The binder covers a largely hydrophobic face of β-strands on a DUF503 domain-containing protein from Bacillota, along with the end of a neighbouring helix. It is a 68-residue minibinder that lays two helices across this surface.

Target sequence: MIVYAECEYFIPTAHSLKEKRAVLQRMLTRTKQKYNVSIAEIDHQNTWQRVRLGIVTIASSREAADRELTNALHYLASNPQWEELNIWRDYV

Starting design: SDPALARLLLVVRKQVKELVRAEDSPNVRRLKRHLAEFLAGIIERYEGTGAGEQVAELRRLLAAVRAS

This is the structural model for those sequences.
């Protein structure tokens, strides 16, 4: 079963693309190492303070996949350098 | 085409592009292994379904990660 989410964050302290990418790359790298997910920035690539991520995982059951995705989303939300704006989940 | 694989391919294409372009390091190599395992699991699950073109793209992406 594949589960998919999109989430958006605001980085109030980012004053350049370099600063944004440092925050983003750190979180993407850690998330990929901790959870069985694929994750990437899917929009706002050229905006300093905005990030939109696509996150996908696969497991043997919908419940297992949803649990893994939820854990990854909680980890992403724990980053003190950004503020969560939106989460959207797709159970296709 | 499978709509779940379409969502997955959107994300995986971008992740592969970033990792194959990345400067070599122990961290990048670890992420490539992780992605290769993730892709292999998807291919195995969808092999023999009606999503043959999407599975073929996943195989090309897996090959690209392994060759990089």
């Amino acid at each position: 079963m594949i589960v998919y989410a999109e989430c958006e964050y605001f980085i109030p302290t980012a004053h350049s693309l370099k600063e944004k990418r440092a925050v983003l790359q750190r979180m993407l790298t850690r998330t990929k190492q901790k959870y069985n997910v694929s994750i990437a920035e899917i929009d706002h690539q050229n905006t300093w303070q905005r990030v939109r991520l696509g996150i996908v995982t696969i497991a043997s059951s919908r419940e297992a996949a949803d649990r893994e995705l939820t854990n990854a989303l909680h980890y992403l939300a724990s980053n003190p350098q950004w503020e969560e704006l939106n989460i959207w989940r797709d159970y296709v | 085409s499978d709509p779940a694989l379409a969502r997955l391919l959107l994300v995986v294409r971008k992740q592969v592009k970033e990792l194959v372009r990345a400067e070599d390091s122990p961290n990048v190599r670890r992420l490539k292994r992780h992605l290769a395992e993730f892709l292999a699991g998807i291919i195995e699950r969808y092999e023999g379904t009606g999503a043959g073109e999407q599975v073929a793209e996943l195989r090309r992406l897996l090959a690209a990660v392994r060759a990089s």

All structures and binding outcomes here are computational estimates, and none has been measured. Each candidate is one edit to the running best, initially the starting design.

## Candidate 1: L8→M

Q: I only have budget for edits that improve binding. Does L8→M in helix 1 qualify?

A: It doesn't; predicted binding is flat. Leucine rests against target I2 and V56, while methionine keeps V56 and trades I2 for Y4 and V92. Binder R45 and Y46 gain contacts as A4 and K14 lose some, so the changes may cancel out.

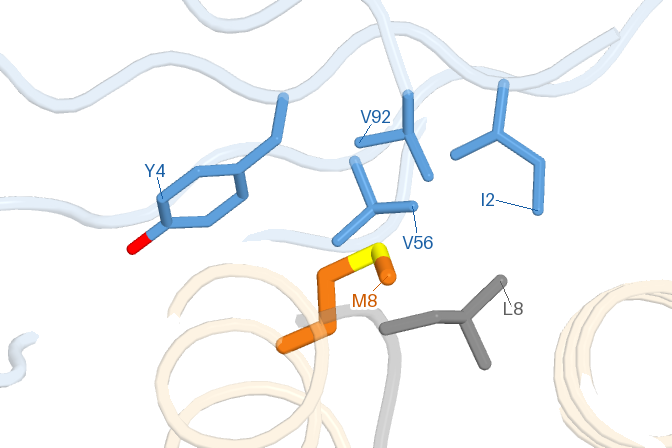
L8→M is shown with the old side chain in gray, the new one in orange, and target I2, Y4, V56 and V92 in blue. The close-ups each come from a single predicted structure, whose polar contacts are dashed; the text counts only contacts that most of the models share.

## Candidate 2: V11→Y

Q: Would V11→Y in helix 1 tighten or loosen the grip on the target?

A: Loosen it greatly, the prediction says. Valine nestles among target Y4, S38, I39, G54 and V56. With tyrosine the binder cannot be placed reliably, which suggests that the ring is too big for this spot.

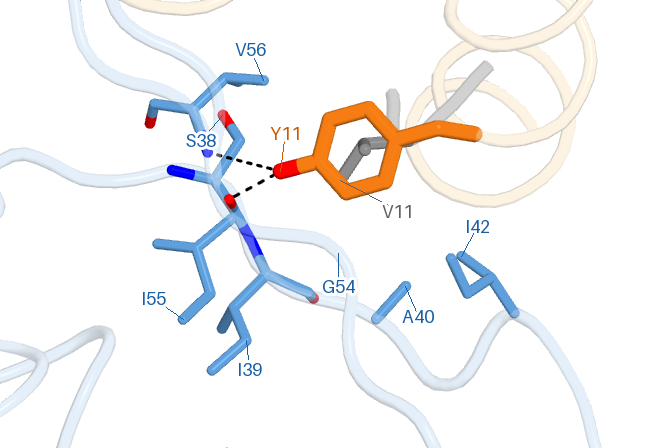
V11→Y is shown among target S38, I39, G54 and V56.

## Candidate 3: Q15→I

Q: Does Q15→I in helix 1 make this binder stickier?

A: No, it is predicted to be less sticky. Glutamine lies against target K32 and hydrogen-bonds to S38. Isoleucine's side chain cannot make that bond, a plausible cause, although its modelled placement is too uncertain to tell.

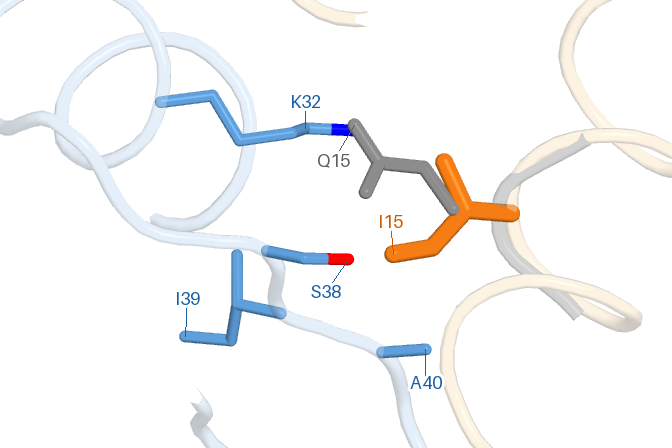
Q15→I is overlaid on the earlier design's pose, beside target K32, S38 and I39.

## Candidate 4: V11→M

Q: If I can pay only for better binding, does V11→M qualify?

A: It doesn't; computed binding goes down. No dependable arrangement replaces valine's fit over target I39 and G54. Methionine is flexible and nonpolar, yet it loses ground as tyrosine does, pointing again to limited room.

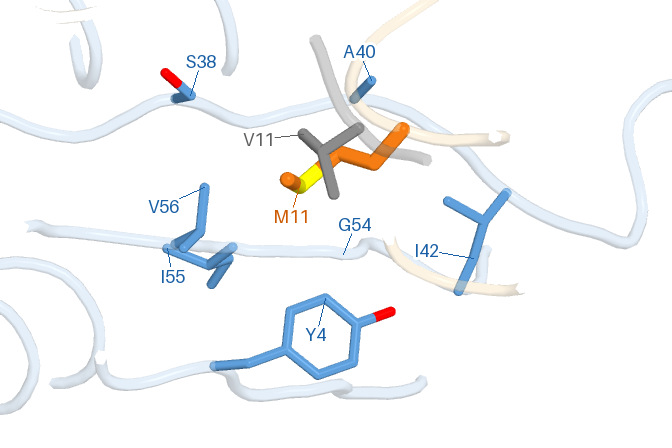
V11→M is shown with target Y4, S38, G54 and V56.

## Candidate 5: R45→H

Q: Would R45→H in helix 2 tighten or loosen the grip?

A: Likely neither, as modelled. Arginine leans on target I58, whereas histidine meets I2, and binder I42 makes the same switch. One hydrophobic partner seems about as useful as the other.

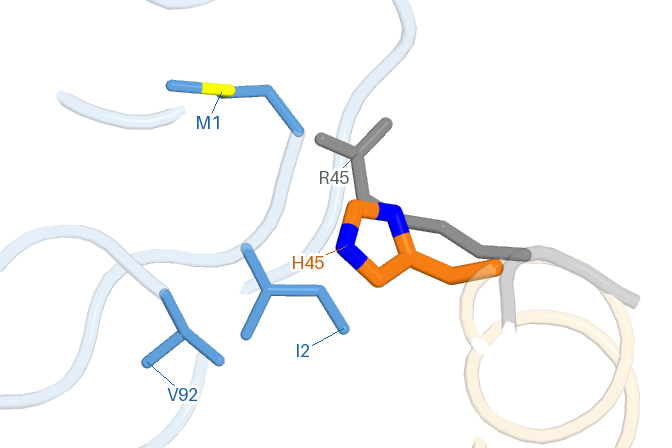
R45→H is shown near target M1, I2 and V92, with the old binder overlaid on the new pose.

## Candidate 6: N27→Q

Q: Does N27→Q in helix 2 make the binder stickier?

A: No, it is expected to be about equally sticky. Asparagine grazes target Q33, and the longer glutamine brushes T29 as well. Such light contacts probably contribute little. The starting design remains the running best.

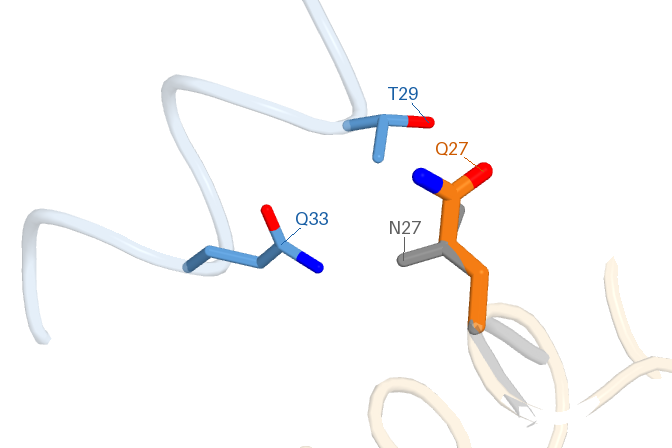
N27→Q is shown beside target T29 and Q33.

## Candidate 7: A4→L

Q: My budget covers only gains in binding. Does A4→L in helix 1 qualify?

A: It qualifies; predicted binding goes up sharply. Alanine touches target I2 and V92, while leucine reaches Y4, W88, D90 and V92. Binder L8 also picks up target Y4 and V92. Better coverage of this aromatic patch apparently outweighs the costs, which include binder R7 losing its salt bridge to target D90 and approaching the like-charged R52. The edit is carried forward.

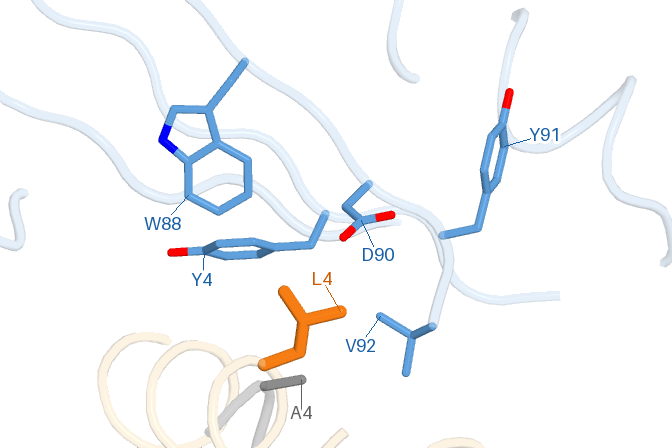
A4→L is shown against target Y4, W88, D90 and V92, with the old binder overlaid on the new pose.

## Candidate 8: R7→H

Q: Would R7→H in helix 1 tighten or loosen the grip?

A: Loosen it severely, by prediction. In the running best, arginine lies along target Y4 and forms a salt bridge with E6, despite nearby R52. Histidine leaves the binder's position uncertain. Shorter and mostly neutral, it probably cannot sustain that pairing.

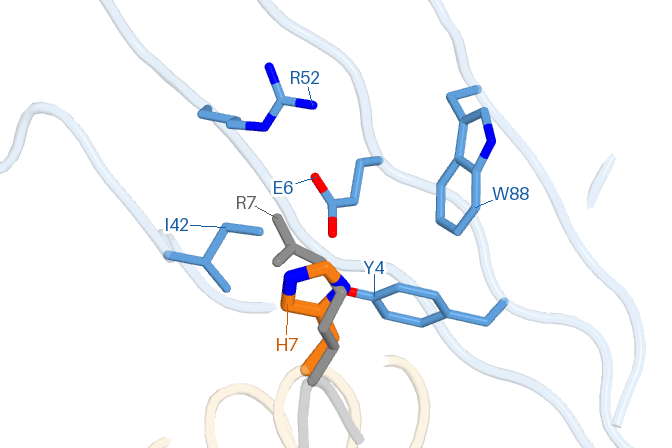
R7→H is shown with target Y4, E6 and R52.

## Candidate 9: I42→L

Q: Does I42→L in helix 2 make the binder stickier?

A: Yes, it is modelled as stickier. Isoleucine only skims target I2, but leucine settles against it, perhaps because it branches farther from the backbone. Among other shifts, binder R30 gains a hydrogen bond to target N36, while binder L8 leaves target V56. L42 joins L4 in the running best.

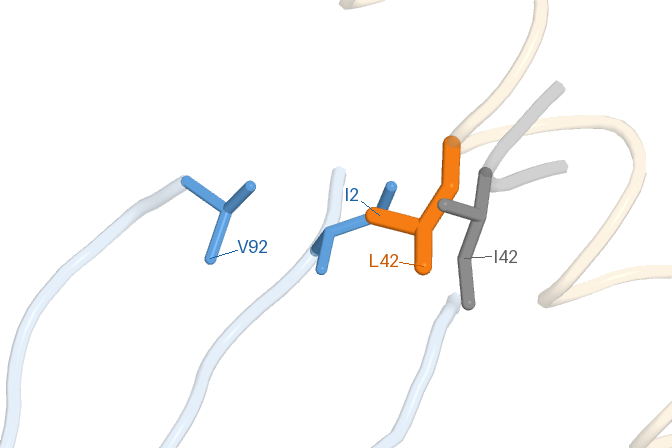
I42→L is shown beside target I2 and V92.

## Candidate 10: L10→K

Q: Does L10→K in helix 1 earn a place in a budget reserved for better binding?

A: It doesn't; computed binding stays level. Both side chains contact target I42, so lysine's hydrocarbon stem presumably stands in for leucine.

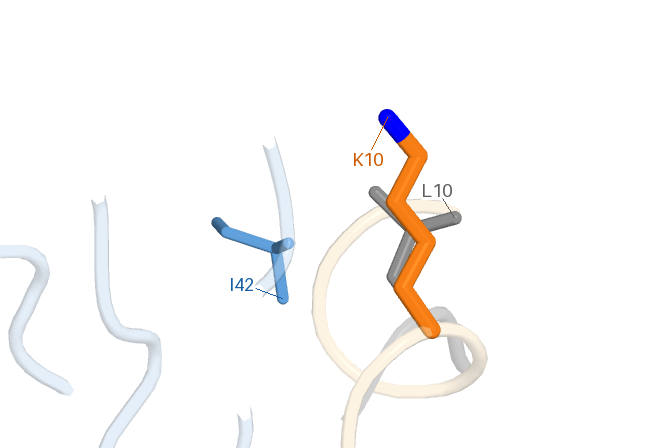
L10→K is shown next to target I42.

## Candidate 11: L35→H

Q: Would L35→H in helix 2 tighten or loosen the grip?

A: It is predicted to loosen it. Leucine hardly reaches target S38, whereas histidine presses against it and adds a hydrogen bond. Binder L8 regains target V56, and binder K14 loses target E41. These contacts don't readily explain the decline.

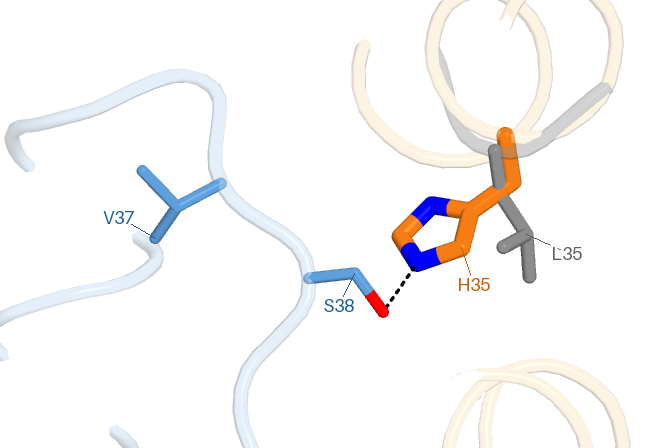
L35→H is shown beside target V37 and S38.

## Candidate 12: Q15→L

Q: Does Q15→L make the binder stickier?

A: No, far less sticky in the prediction. Glutamine now hydrogen-bonds to target K32 and lies against S38 and I39, while leucine yields no trustworthy complex. Together with the isoleucine result, this suggests that the polar amide matters.

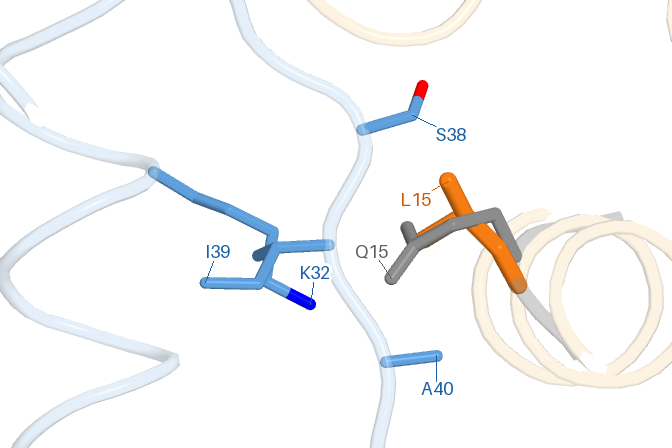
Q15→L is overlaid on the earlier design's pose, near target K32, S38 and I39.

## Candidate 13: L4→Y

Q: I can fund only improved binding. Does L4→Y qualify?

A: It doesn't; predicted binding drops steeply. Leucine sits on target Y4 and V92. Tyrosine meets target Y4 and W88 and hydrogen-bonds to D90, but the binder shifts, and its R7, L8 and K14 lose contacts. Accommodating the ring seems to disturb the rest of helix 1.

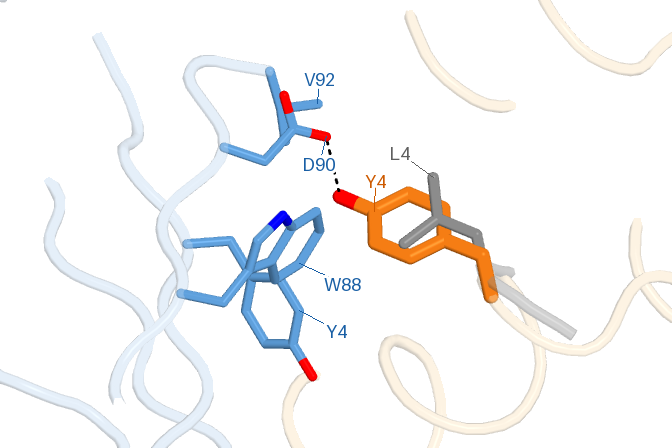
L4→Y is shown with target Y4, W88, D90 and V92, the old binder overlaid on the new pose.

## Candidate 14: F38→I

Q: Would F38→I in helix 2 tighten or loosen the grip?

A: Tighten it considerably, as computed. Isoleucine gives up phenylalanine's contact with target I2 but keeps V56, T57 and I58. Binder L4 and L8 now reach target W88 and V56 respectively, and binder K14 hydrogen-bonds to the backbone of target E41. The smaller side chain may let helix 1 seat better. The edit is carried forward.

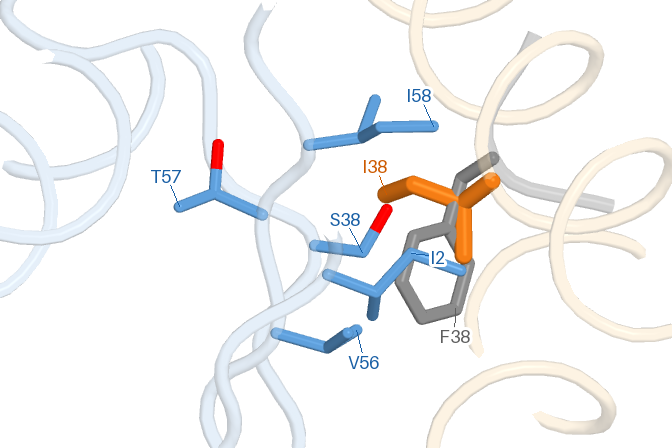
F38→I is shown over target I2, V56, T57 and I58.

## Candidate 15: R45→K

Q: Does R45→K make the binder stickier?

A: No, about equally sticky by prediction. Lysine keeps arginine's positive charge and its contact with target V92, which may be why little changes. Arginine stays.

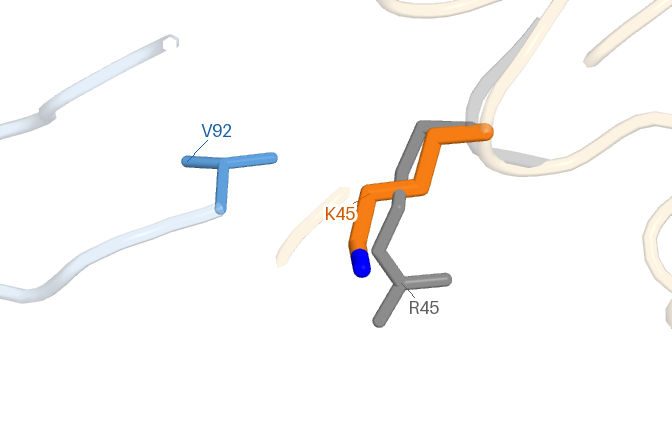
R45→K is shown next to target V92.

## Candidate 16: R30→N

Q: With money only for stronger binding, should I take R30→N in helix 2?

A: No; expected binding is flat. Arginine hydrogen-bonds to target N36 and the backbone of K32, Q33 and Y35. Asparagine keeps only the N36 bond, and binder K14 loses its bond to target E41. Water may compensate for the missing bonds, but the contacts alone don't explain the tie.

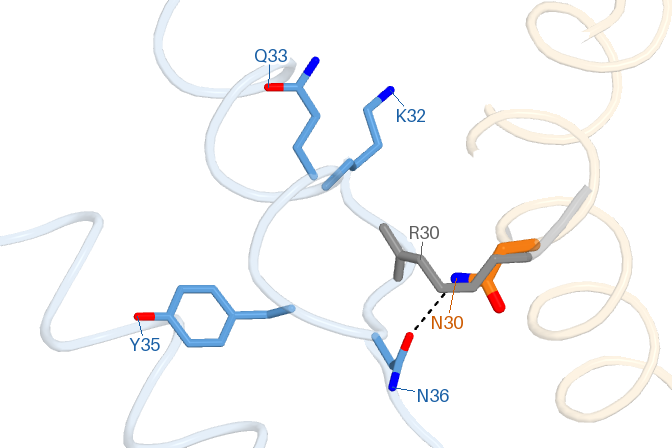
R30→N is shown with target K32, Q33, Y35 and N36.

## The overall best

The best design combines A4→L/F38→I/I42→L. Its interface is modelled with confidence, and it is predicted to bind far better than the start.

Final design: SDPLLARLLLVVRKQVKELVRAEDSPNVRRLKRHLAEILAGLIERYEGTGAGEQVAELRRLLAAVRAS

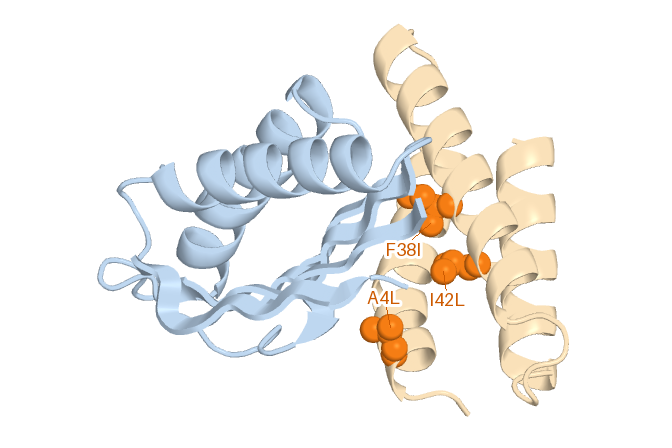
The final complex has the target in pale blue and the binder in pale orange, with A4→L/F38→I/I42→L as orange spheres.

## What this target wants

The predictions favor medium-sized aliphatic side chains over the strands: leucine at binder position 4 against target Y4, W88 and V92, isoleucine at 38 against target V56, T57 and I58, and leucine at 42 against target I2. They also favor keeping a compact valine at 11, glutamine at 15 for hydrogen bonds around target K32 and I39, and arginine at 7 opposite target E6.

Binder positions 8, 10, 27, 30 and 45 tolerate the edits tried, without clear benefit. The predictions disfavor larger side chains at 11, hydrophobic replacements at 15, tyrosine at 4, and histidine at 7 or 35. At positions 4 and 35, that holds even though the new side chain adds a hydrogen bond.